# Nanobody mutations at a loop-rich surface of serine acetyltransferase

Target, a Bacillota serine acetyltransferase: MGCCDFIKADLYRYCGNTRIKDFIKQYLTAEGFRFSVWLRICCFAKKKIYTKYTIFPVALVFFKHYKYKYGYDISYNADIGPGLLIFHISNIVLAPKKVGKNMTISQGCTVGMVIKDGIKEFPIIGDNVYMAPGSKIIGGITVGNNVAVGTNCVLNKSVADDAVVVGIPGRVISYKGAKEYVNNSI

Starting nanobody: QVQLQESGGGLVQAGGSLRLSCTVSGRTFTVGILGWFRQAAGKGREFVAAMIWLYGDTYHTDSVKGRFTISKDSAKNTMYLQMNSLKPEDTAVYYCAHRLRSSMRFTPETFDNWGQGTQVTVSS

Computed backbone of the complex, before any changes:
């Protein structure tokens, strides 16, 4: 998949369409989509020598501007699948080893590492994961597909597909999945 | 809770090929990392190859890189180790293993569940 495919996939999550008028509307009205556009451009432009010294420096300026303006601490080097949906502005850290498609994340969320035996360990997160406001996924854990992490939950242990996790520390309360929270999935 | 069963071991001549299979079951097997280890007579278990099941990303120890290929068949819940250009030093008991920890350090003590092992013998 190329840069345009990722941007179209992200756009689809916000409005269920990928027409040019939908791009313009969401870029002008949705802070999360606007940020994800520059996240994707930076990610792809850095990888090719021809664009690294032309497009990438310009894109990096826009990326850093929106990163700081909206409080999205998400690296363009992060391995984030297509269909990223960011509901609200601010206080988001998204630093996984890898996260799949249709990641849905809200304000105040953290995906981050822990240090174990002197080594930084980052979460591996599957497809169609929903992170409710203030939720955390931390450490060297693996989170399955179609998992919902409840408001302010601290998930620090691996969970299987379809888990619904709540509380501090996170505990699985059902296996009903995240289907109701992950709309316009690709 | 994750259950692993190896198959496909045997005797093969140097330069030959063999494919090992690991059939996996349990609610959490798709979450985490599956790996192949081997143990030669009188030695400890050593890392051969690993895969992140969710994504199919693969890792190999240097001594088997280019000769061994790890793969999966998601429909059959089976991980494979294709071993080509076999050498006598590849002779060992091969173990399938699983862990939930996401670390990129592949040592035996980081793995939670183990199969019974299958003997691979490479004659000269």
């Amino acid at each position: 998949m190329g840069c345009c495919d990722f941007i179209k996939a992200d756009l689809y999550r916000y409005c269920g369409n990928t027409r040019i008028k939908d791009f313009i509307k969401q870029y002008l009205t949705a802070e999360g989509f606007r940020f994800s556009v520059w996240l994707r451009i930076c990610c792809f432009a850095k990888k090719k020598i021809y664009t690294k010294y032309t497009i990438f420096p310009v894109a990096l300026v826009f990326f850093k501007h929106y990163k700081y303006k909206y409080g999205y601490d998400i690296s363009y080097n992060a391995d984030i699948g297509p269909g990223l949906l960011i509901f609200h502005i601010s206080n988001i850290v998204l630093a996984p080893k890898k996260v799949g498609k249709n990641m849905t994340i809200s304000q105040g969320c953290t995906v981050g590492m822990v240090i174990k035996d002197g080594i930084k360990e980052f979460p591996i997160i599957g497809d169609n994961v929903y992170m409710a406001p203030g939720s955390k996924i931390i450490g060297g854990i693996t989170v399955g597909n179609n998992v919902a992490v409840g408001t302010n939950c601290v998930l620090n242990k691996s969970v299987a597909d379809d888990a619904v996790v709540v509380g501090i520390p996170g505990r699985v309360i059902s296996y009903k999945g995240a289907k109701e929270y992950v709309n316009n999935s690709i | 809770q994750v259950q692993l069963q190896e198959s496909g071991g045997g005797l093969v001549q140097a330069g030959g090929s063999l494919r090992l299979s690991c059939t996996v079951s349990g609610r959490t097997f798709t979450v985490g990392i599956l790996g192949w280890f081997r143990q030669a007579a009188g030695k400890g278990r050593e890392f051969v190859a690993a895969m992140i099941w969710l994504y199919g990303d693969t890792y190999h120890t240097d001594s088997v890189k280019g000769r061994f290929t790890i793969s999966k068949d998601s429909a059959k819940n089976t991980m494979y180790l294709q071993m080509n250009s076999l050498k006598p030093e590849d002779t060992a008991v091969y173990y399938c293993a699983h862990r939930l920890r996401s670390s990129m350090r592949f040592t035996p003590e980081t793995f939670d569940n183990w199969g019974q092992g299958t003997q691979v013998t490479v004659s000269s």

The site consisted mostly of target loops, with Ile124 and Thr142 among charged residues such as Lys98, Glu121 and Asp161. Numbering is sequential along each chain and follows no antibody scheme. All structures and binding effects here are computed estimates that would need testing in the laboratory. Each mutant was made from, and compared with, the best design so far, called the reference. Mutated residues always belong to the nanobody.

## CDR2 and the surface around Ile124

Leu54→Gln replaced a CDR2 side chain that rested against target Thr142. Predicted affinity increased, and this mutant became the reference. Gln54 only brushed target Gly126 and Asn145, while nanobody Ser102 gained contact with target Ile141. An amide may suit this polar edge better than leucine, though the contacts offered no clear explanation.

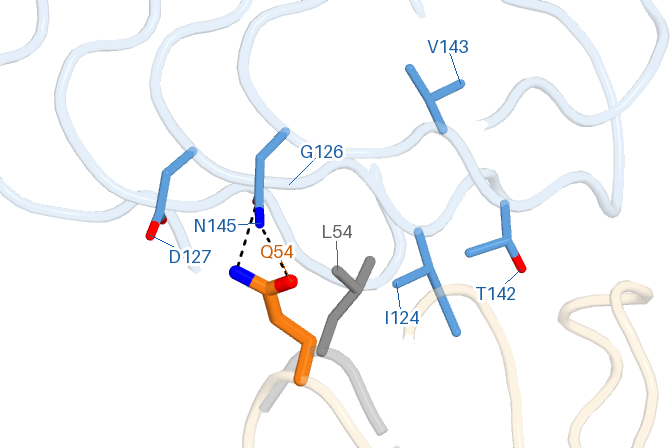
Leu54→Gln near target Gly126, Thr142 and Asn145, with the old side chain gray, the new one orange and target residues blue. The close-ups each come from a single predicted structure, whose polar contacts are dashed; only those that persist from model to model count as bonds in the text.

Ile52→Val + Ser103→His altered a CDR2 contact with target Ile124 and a CDR3 hydrogen bond to target Glu121. The calculation disfavored the pair. Both new residues touched the same partners, but His103 made no hydrogen bond, and nanobody Ser102 lost its contact with target Ile141. The missing bond or valine's smaller surface could have been responsible.

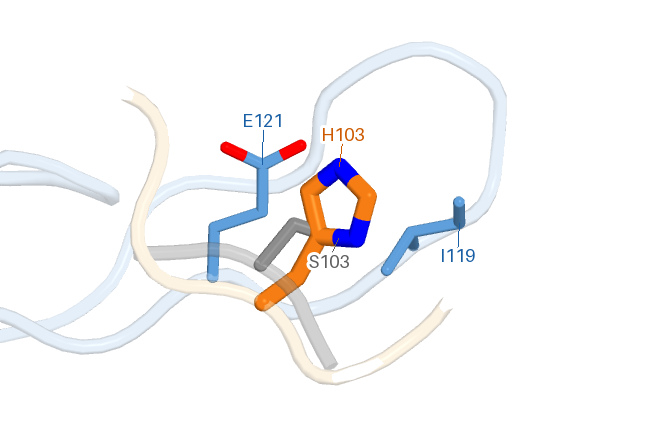
Ser103→His beside target Ile119 and Glu121.

Tyr55→Asn removed a ring that lay against target Lys98, Gly100 and Ile124, with hydrogen bonds to the backbone of Gly100 and Ile125. Predicted affinity was far lower. Of those partners, Asn55 reached only Lys98, suggesting that a short polar side chain could not cover this patch.

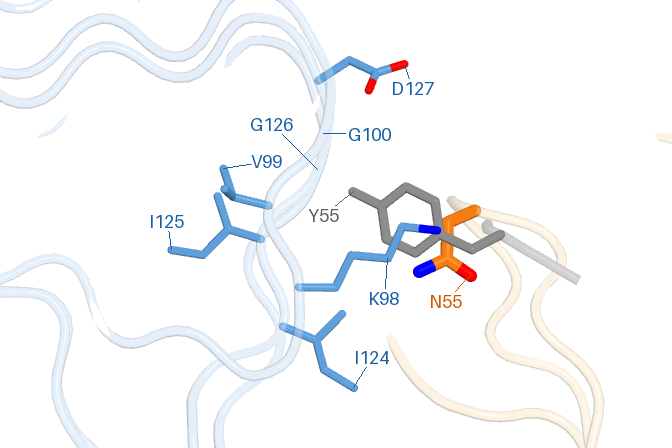
Tyr55→Asn among target Lys98, Gly100, Ile124 and Ile125.

## CDR3 and its neighboring loops

Val31→Asn + Arg101→Asn changed a CDR1 residue touching target Thr142 and Ala160, and a CDR3 residue that formed salt bridges with target Asp117 and Glu121 near the like-charged Lys116. Predicted affinity was essentially unchanged, so the reference stayed. Asn101 lost the bridges, but Asn31 hydrogen-bonded to the target's Val159 backbone, and nanobody Thr30 and Leu100 gained bonds to target Asp161 and Thr142, respectively. These gains, and relief from Lys116 repulsion, may have offset the loss.

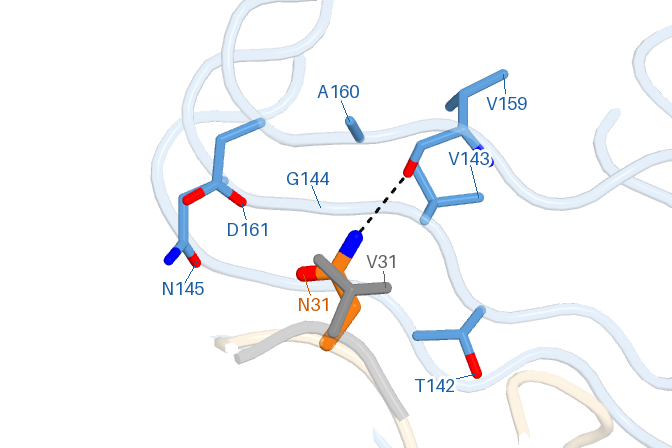
Val31→Asn near target Thr142, Val159 and Ala160.

Leu100→Ile + Ser102→Ala came next in CDR3. Leu100 touched target Ser158 and bonded through its backbone to Thr142, while Ser102 sat against target Ile124, Gly140 and Ile141 and hydrogen-bonded to the backbone of Phe122 and Ile141. The modelled interface deteriorated. Ile100 preserved leucine's contacts, and Ala102 kept the packing and a backbone bond to target Gly140. The lost serine hydroxyl bonds were the likelier cause, although the pair did not isolate them.

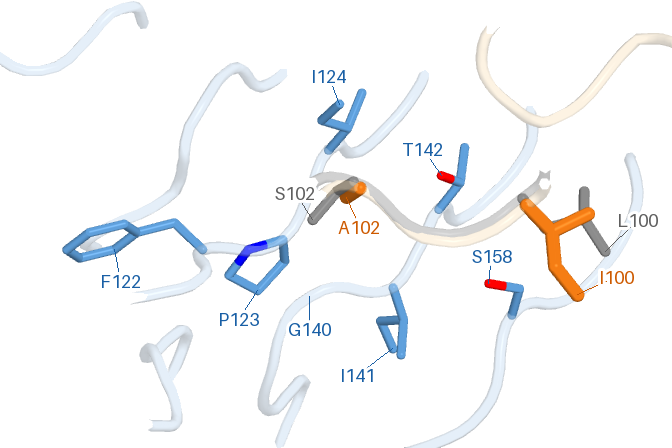
Leu100→Ile + Ser102→Ala with target Phe122, Gly140, Ile141, Thr142 and Ser158.

Tyr55→Phe + Asp57→Glu, in CDR2, removed the hydroxyl that bonded to the target's Gly100 and Ile125 backbone and lengthened an acid paired with target Lys98. The calculation favored this mutant, and both mutations were carried forward. Phe55 covered target Lys98, Gly100, Ile124, Ile125 and Gly126, while Glu57 kept the salt bridge and remained near the like-charged target Asp79. Neither mutation could be credited alone, but the comparison with Asn55 suggested that the ring mattered more than the hydroxyl.

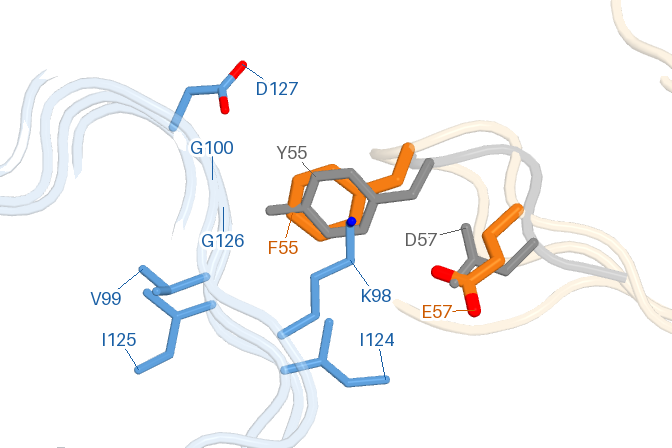
Tyr55→Phe + Asp57→Glu near target Lys98, Gly100, Ile124 and Gly126.

Arg101→Tyr + Met104→Arg replaced the arginine bridging target Asp117 and Glu121 and a methionine resting on target Lys97. This combination was strongly disfavored by the calculation. No reliable binding pose emerged, so new contacts could not be assigned. Because the earlier Asn101 mutant had tolerated losing the bridges, tyrosine's bulk or a new positive charge beside Lys97 seemed more plausible causes.

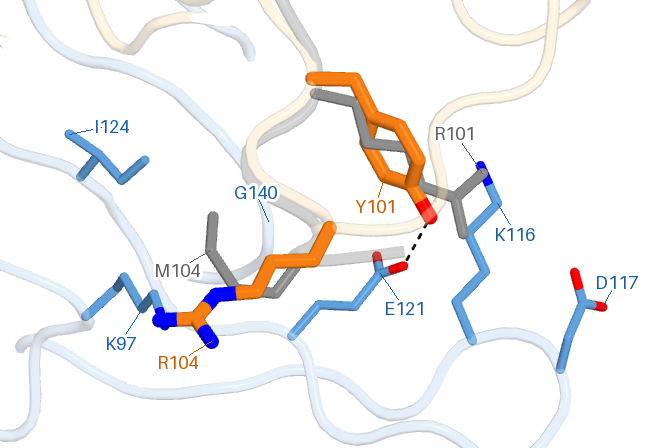
Arg101→Tyr + Met104→Arg with target Lys97, Lys116, Asp117 and Glu121.

## Around Thr142 and Asp161

Gly32→Thr + Tyr59→Asp changed CDR1 and CDR2 residues that only grazed target Thr142 and Lys97, respectively. The calculation showed no clear preference, and neither mutation was kept. Neither new side chain held a consistent target contact. Nearby, nanobody Phe29 took over target Ala160 from Val31, which reached target Ile124 and Val143, while nanobody Gln54 lost a bond that it made to the target's Val143 backbone in the reference. These shifts may have balanced out.

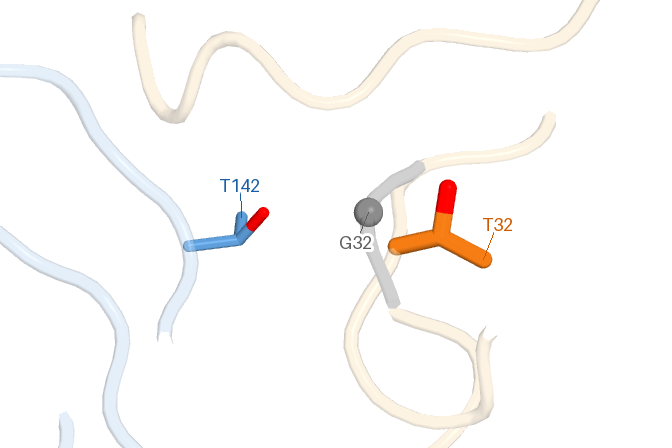
Gly32→Thr near target Thr142.

Gly32→Val + Gln54→Ile enlarged the glycine beside target Thr142 and removed the amide bonded to the target's Val143 backbone. The pair was predicted to destabilize the complex greatly. The nanobody shifted: Ile54 lay against target Thr142 and Gly144, Val32 made only faint contacts, and nanobody Val31 lost target Thr142 and Ala160. A nonpolar residue at 54 was again the less favored choice, although Val32 could have contributed.

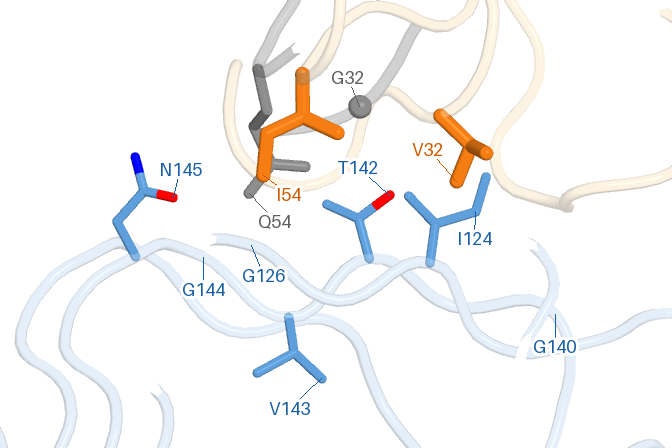
Gly32→Val + Gln54→Ile near target Thr142, Val143 and Gly144.

Ser102→Gly removed the CDR3 side chain that nestled against target Ile124, Gly140 and Ile141 and bonded to the Phe122 backbone. Predicted affinity decreased. Only the backbone bond to target Gly140 survived. Together with the Ala102 mutant, this suggested that serine both filled a small space and satisfied the target's backbone polar groups.

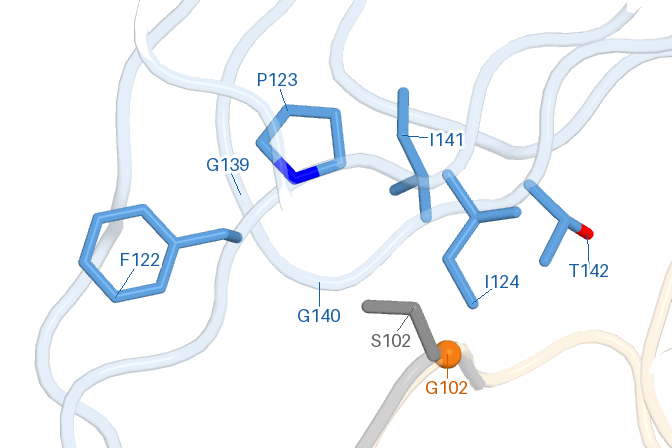
Ser102→Gly among target Phe122, Ile124, Gly140 and Ile141.

Thr30→Pro + Val31→Thr altered a marginal contact with target Asp161 and the valine lying on target Thr142 and Ala160. The mutant had lower predicted affinity. Pro30 leaned on Asp161, and Thr31 hydrogen-bonded to Thr142 but lost valine's packing. That loss, or proline's constraint on CDR1, may have outweighed the new bond.

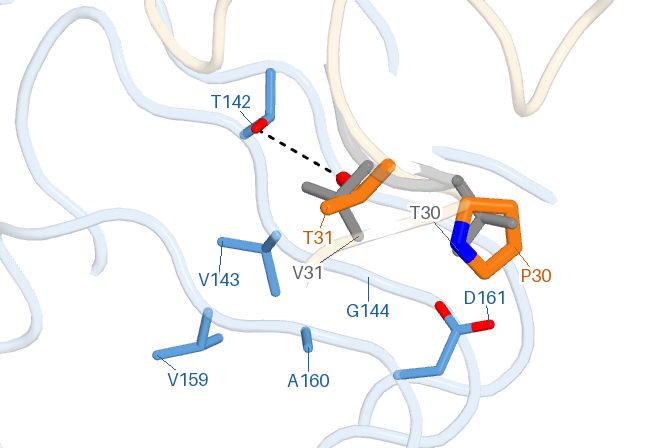
Thr30→Pro + Val31→Thr near target Thr142, Ala160 and Asp161.

Thr30→Gln lengthened the side chain at the fringe of target Asp161. The modelled interface neither improved nor deteriorated appreciably, and threonine was retained. Gln30 also scarcely reached the aspartate, so its extra length apparently added nothing.

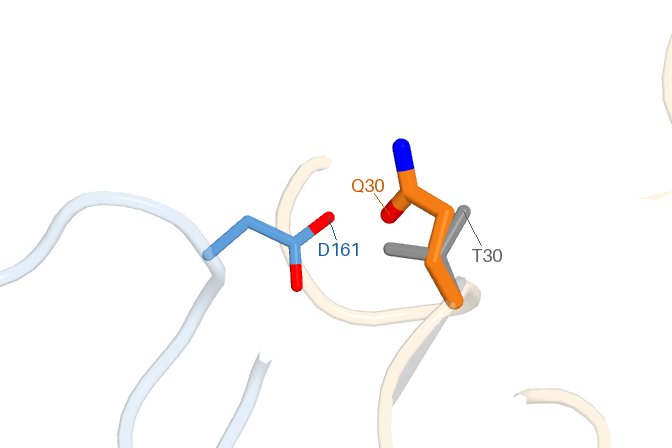
Thr30→Gln beside target Asp161.

## The three loops around Ile124 and Thr142

Ile52→Leu + Phe55→Gln changed two CDR2 residues contacting target Ile124, including the ring that stretched from target Lys98 to Gly126. Predicted affinity decreased sharply. Leu52 still touched Ile124, but Gln55 retained only Lys98, and nanobody Gln54 exchanged its bond to target Val143 for one to Asp161. The resemblance to Asn55 pointed to the missing ring as the likely main cause.

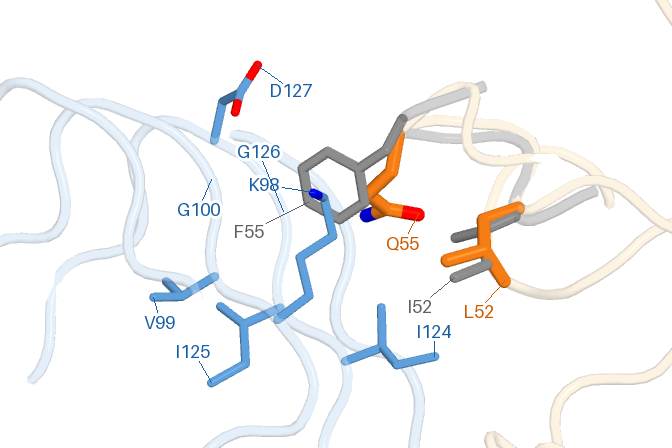
Ile52→Leu + Phe55→Gln with target Lys98, Gly100, Ile124 and Gly126.

Thr30→Ser + Gly32→Val changed two CDR1 residues in only light contact with target Asp161 and Thr142. The pair was predicted to stabilize the complex and became the reference. Ser30 hydrogen-bonded to Asp161, while Val32 had no persistent target contact. Nanobody Phe29 replaced Val31 on target Ala160, and Val31 gained target Ile124 and a backbone bond to Thr142, although nanobody Gln54 lost its bond to target Val143. Val32 may have reshaped the loop, but a similar shift with Thr32 had brought no net gain, and the two mutations were not separated. Its tolerance here also cast more suspicion on Ile54 in the earlier pair.

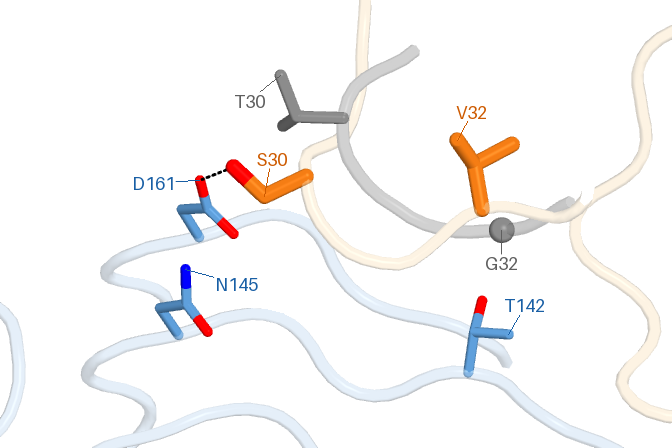
Thr30→Ser + Gly32→Val near target Thr142 and Asp161.

Ile52→Pro + Leu100→Met altered the CDR2 contact with target Ile124 and the CDR3 residue that touched target Ser158 and bonded through its backbone to Thr142 and Ser158. The calculation strongly disfavored the mutant. Its placement was too uncertain to assign contacts. Proline may have distorted CDR2, but an effect of methionine could not be excluded.

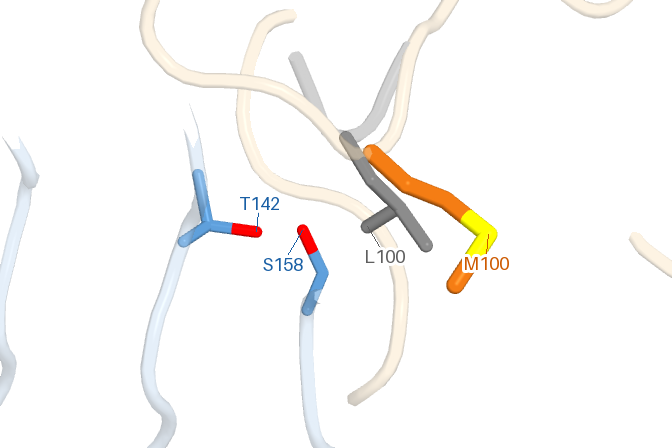
Leu100→Met, overlaid on the reference pose, with target Thr142 and Ser158.

## The interface as a whole

The best design carried Thr30→Ser + Gly32→Val + Leu54→Gln + Tyr55→Phe + Asp57→Glu. Its predicted affinity was far higher than that of the starting nanobody, and its interface was modelled with confidence.

Final nanobody: QVQLQESGGGLVQAGGSLRLSCTVSGRTFSVVILGWFRQAAGKGREFVAAMIWQFGETYHTDSVKGRFTISKDSAKNTMYLQMNSLKPEDTAVYYCAHRLRSSMRFTPETFDNWGQGTQVTVSS

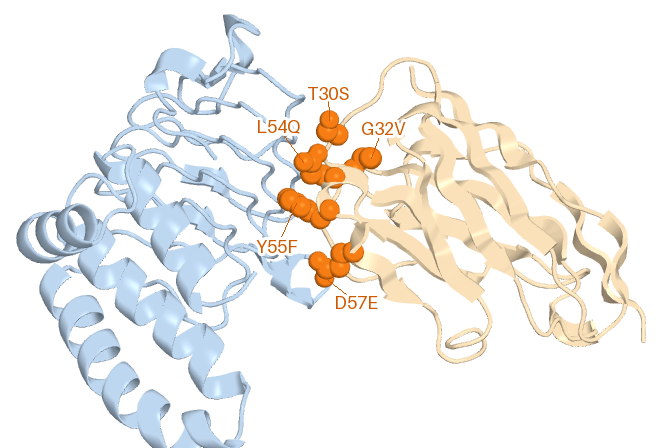
The final complex, with the target pale blue, the nanobody pale orange and side chains that differ from the start shown as orange spheres.

The predictions favored an aromatic ring at nanobody position 55, spanning target Lys98, Gly100 and Ile124 through Gly126, and a small hydroxyl side chain at 102 to meet the target's Phe122 and Ile141 backbone. They preferred glutamine to leucine at 54, where the final model showed hydrogen bonds to target Asp127 and Asn145. The favored CDR1 had Ser30 bonded to target Asp161, Val31 against target Ile124 and Thr142 through Gly144, and Val32 without direct contact.

Support for other positions was less direct, since they changed only in pairs. The favored design placed nanobody Ile52 on target Ile124, the Leu100 backbone against target Thr142, Ser103 at target Glu121, and Glu57 by a target lysine, Lys97 in the final model. Arg101 bridged target Asp117 and Glu121 but appeared replaceable in one combination.

The predictions argued against polar amides at 55 and against removing the serine hydroxyl at 102. Ile54, Pro52, and Tyr101 with Arg104 also warrant caution, although each appeared only within a strongly disfavored double mutant.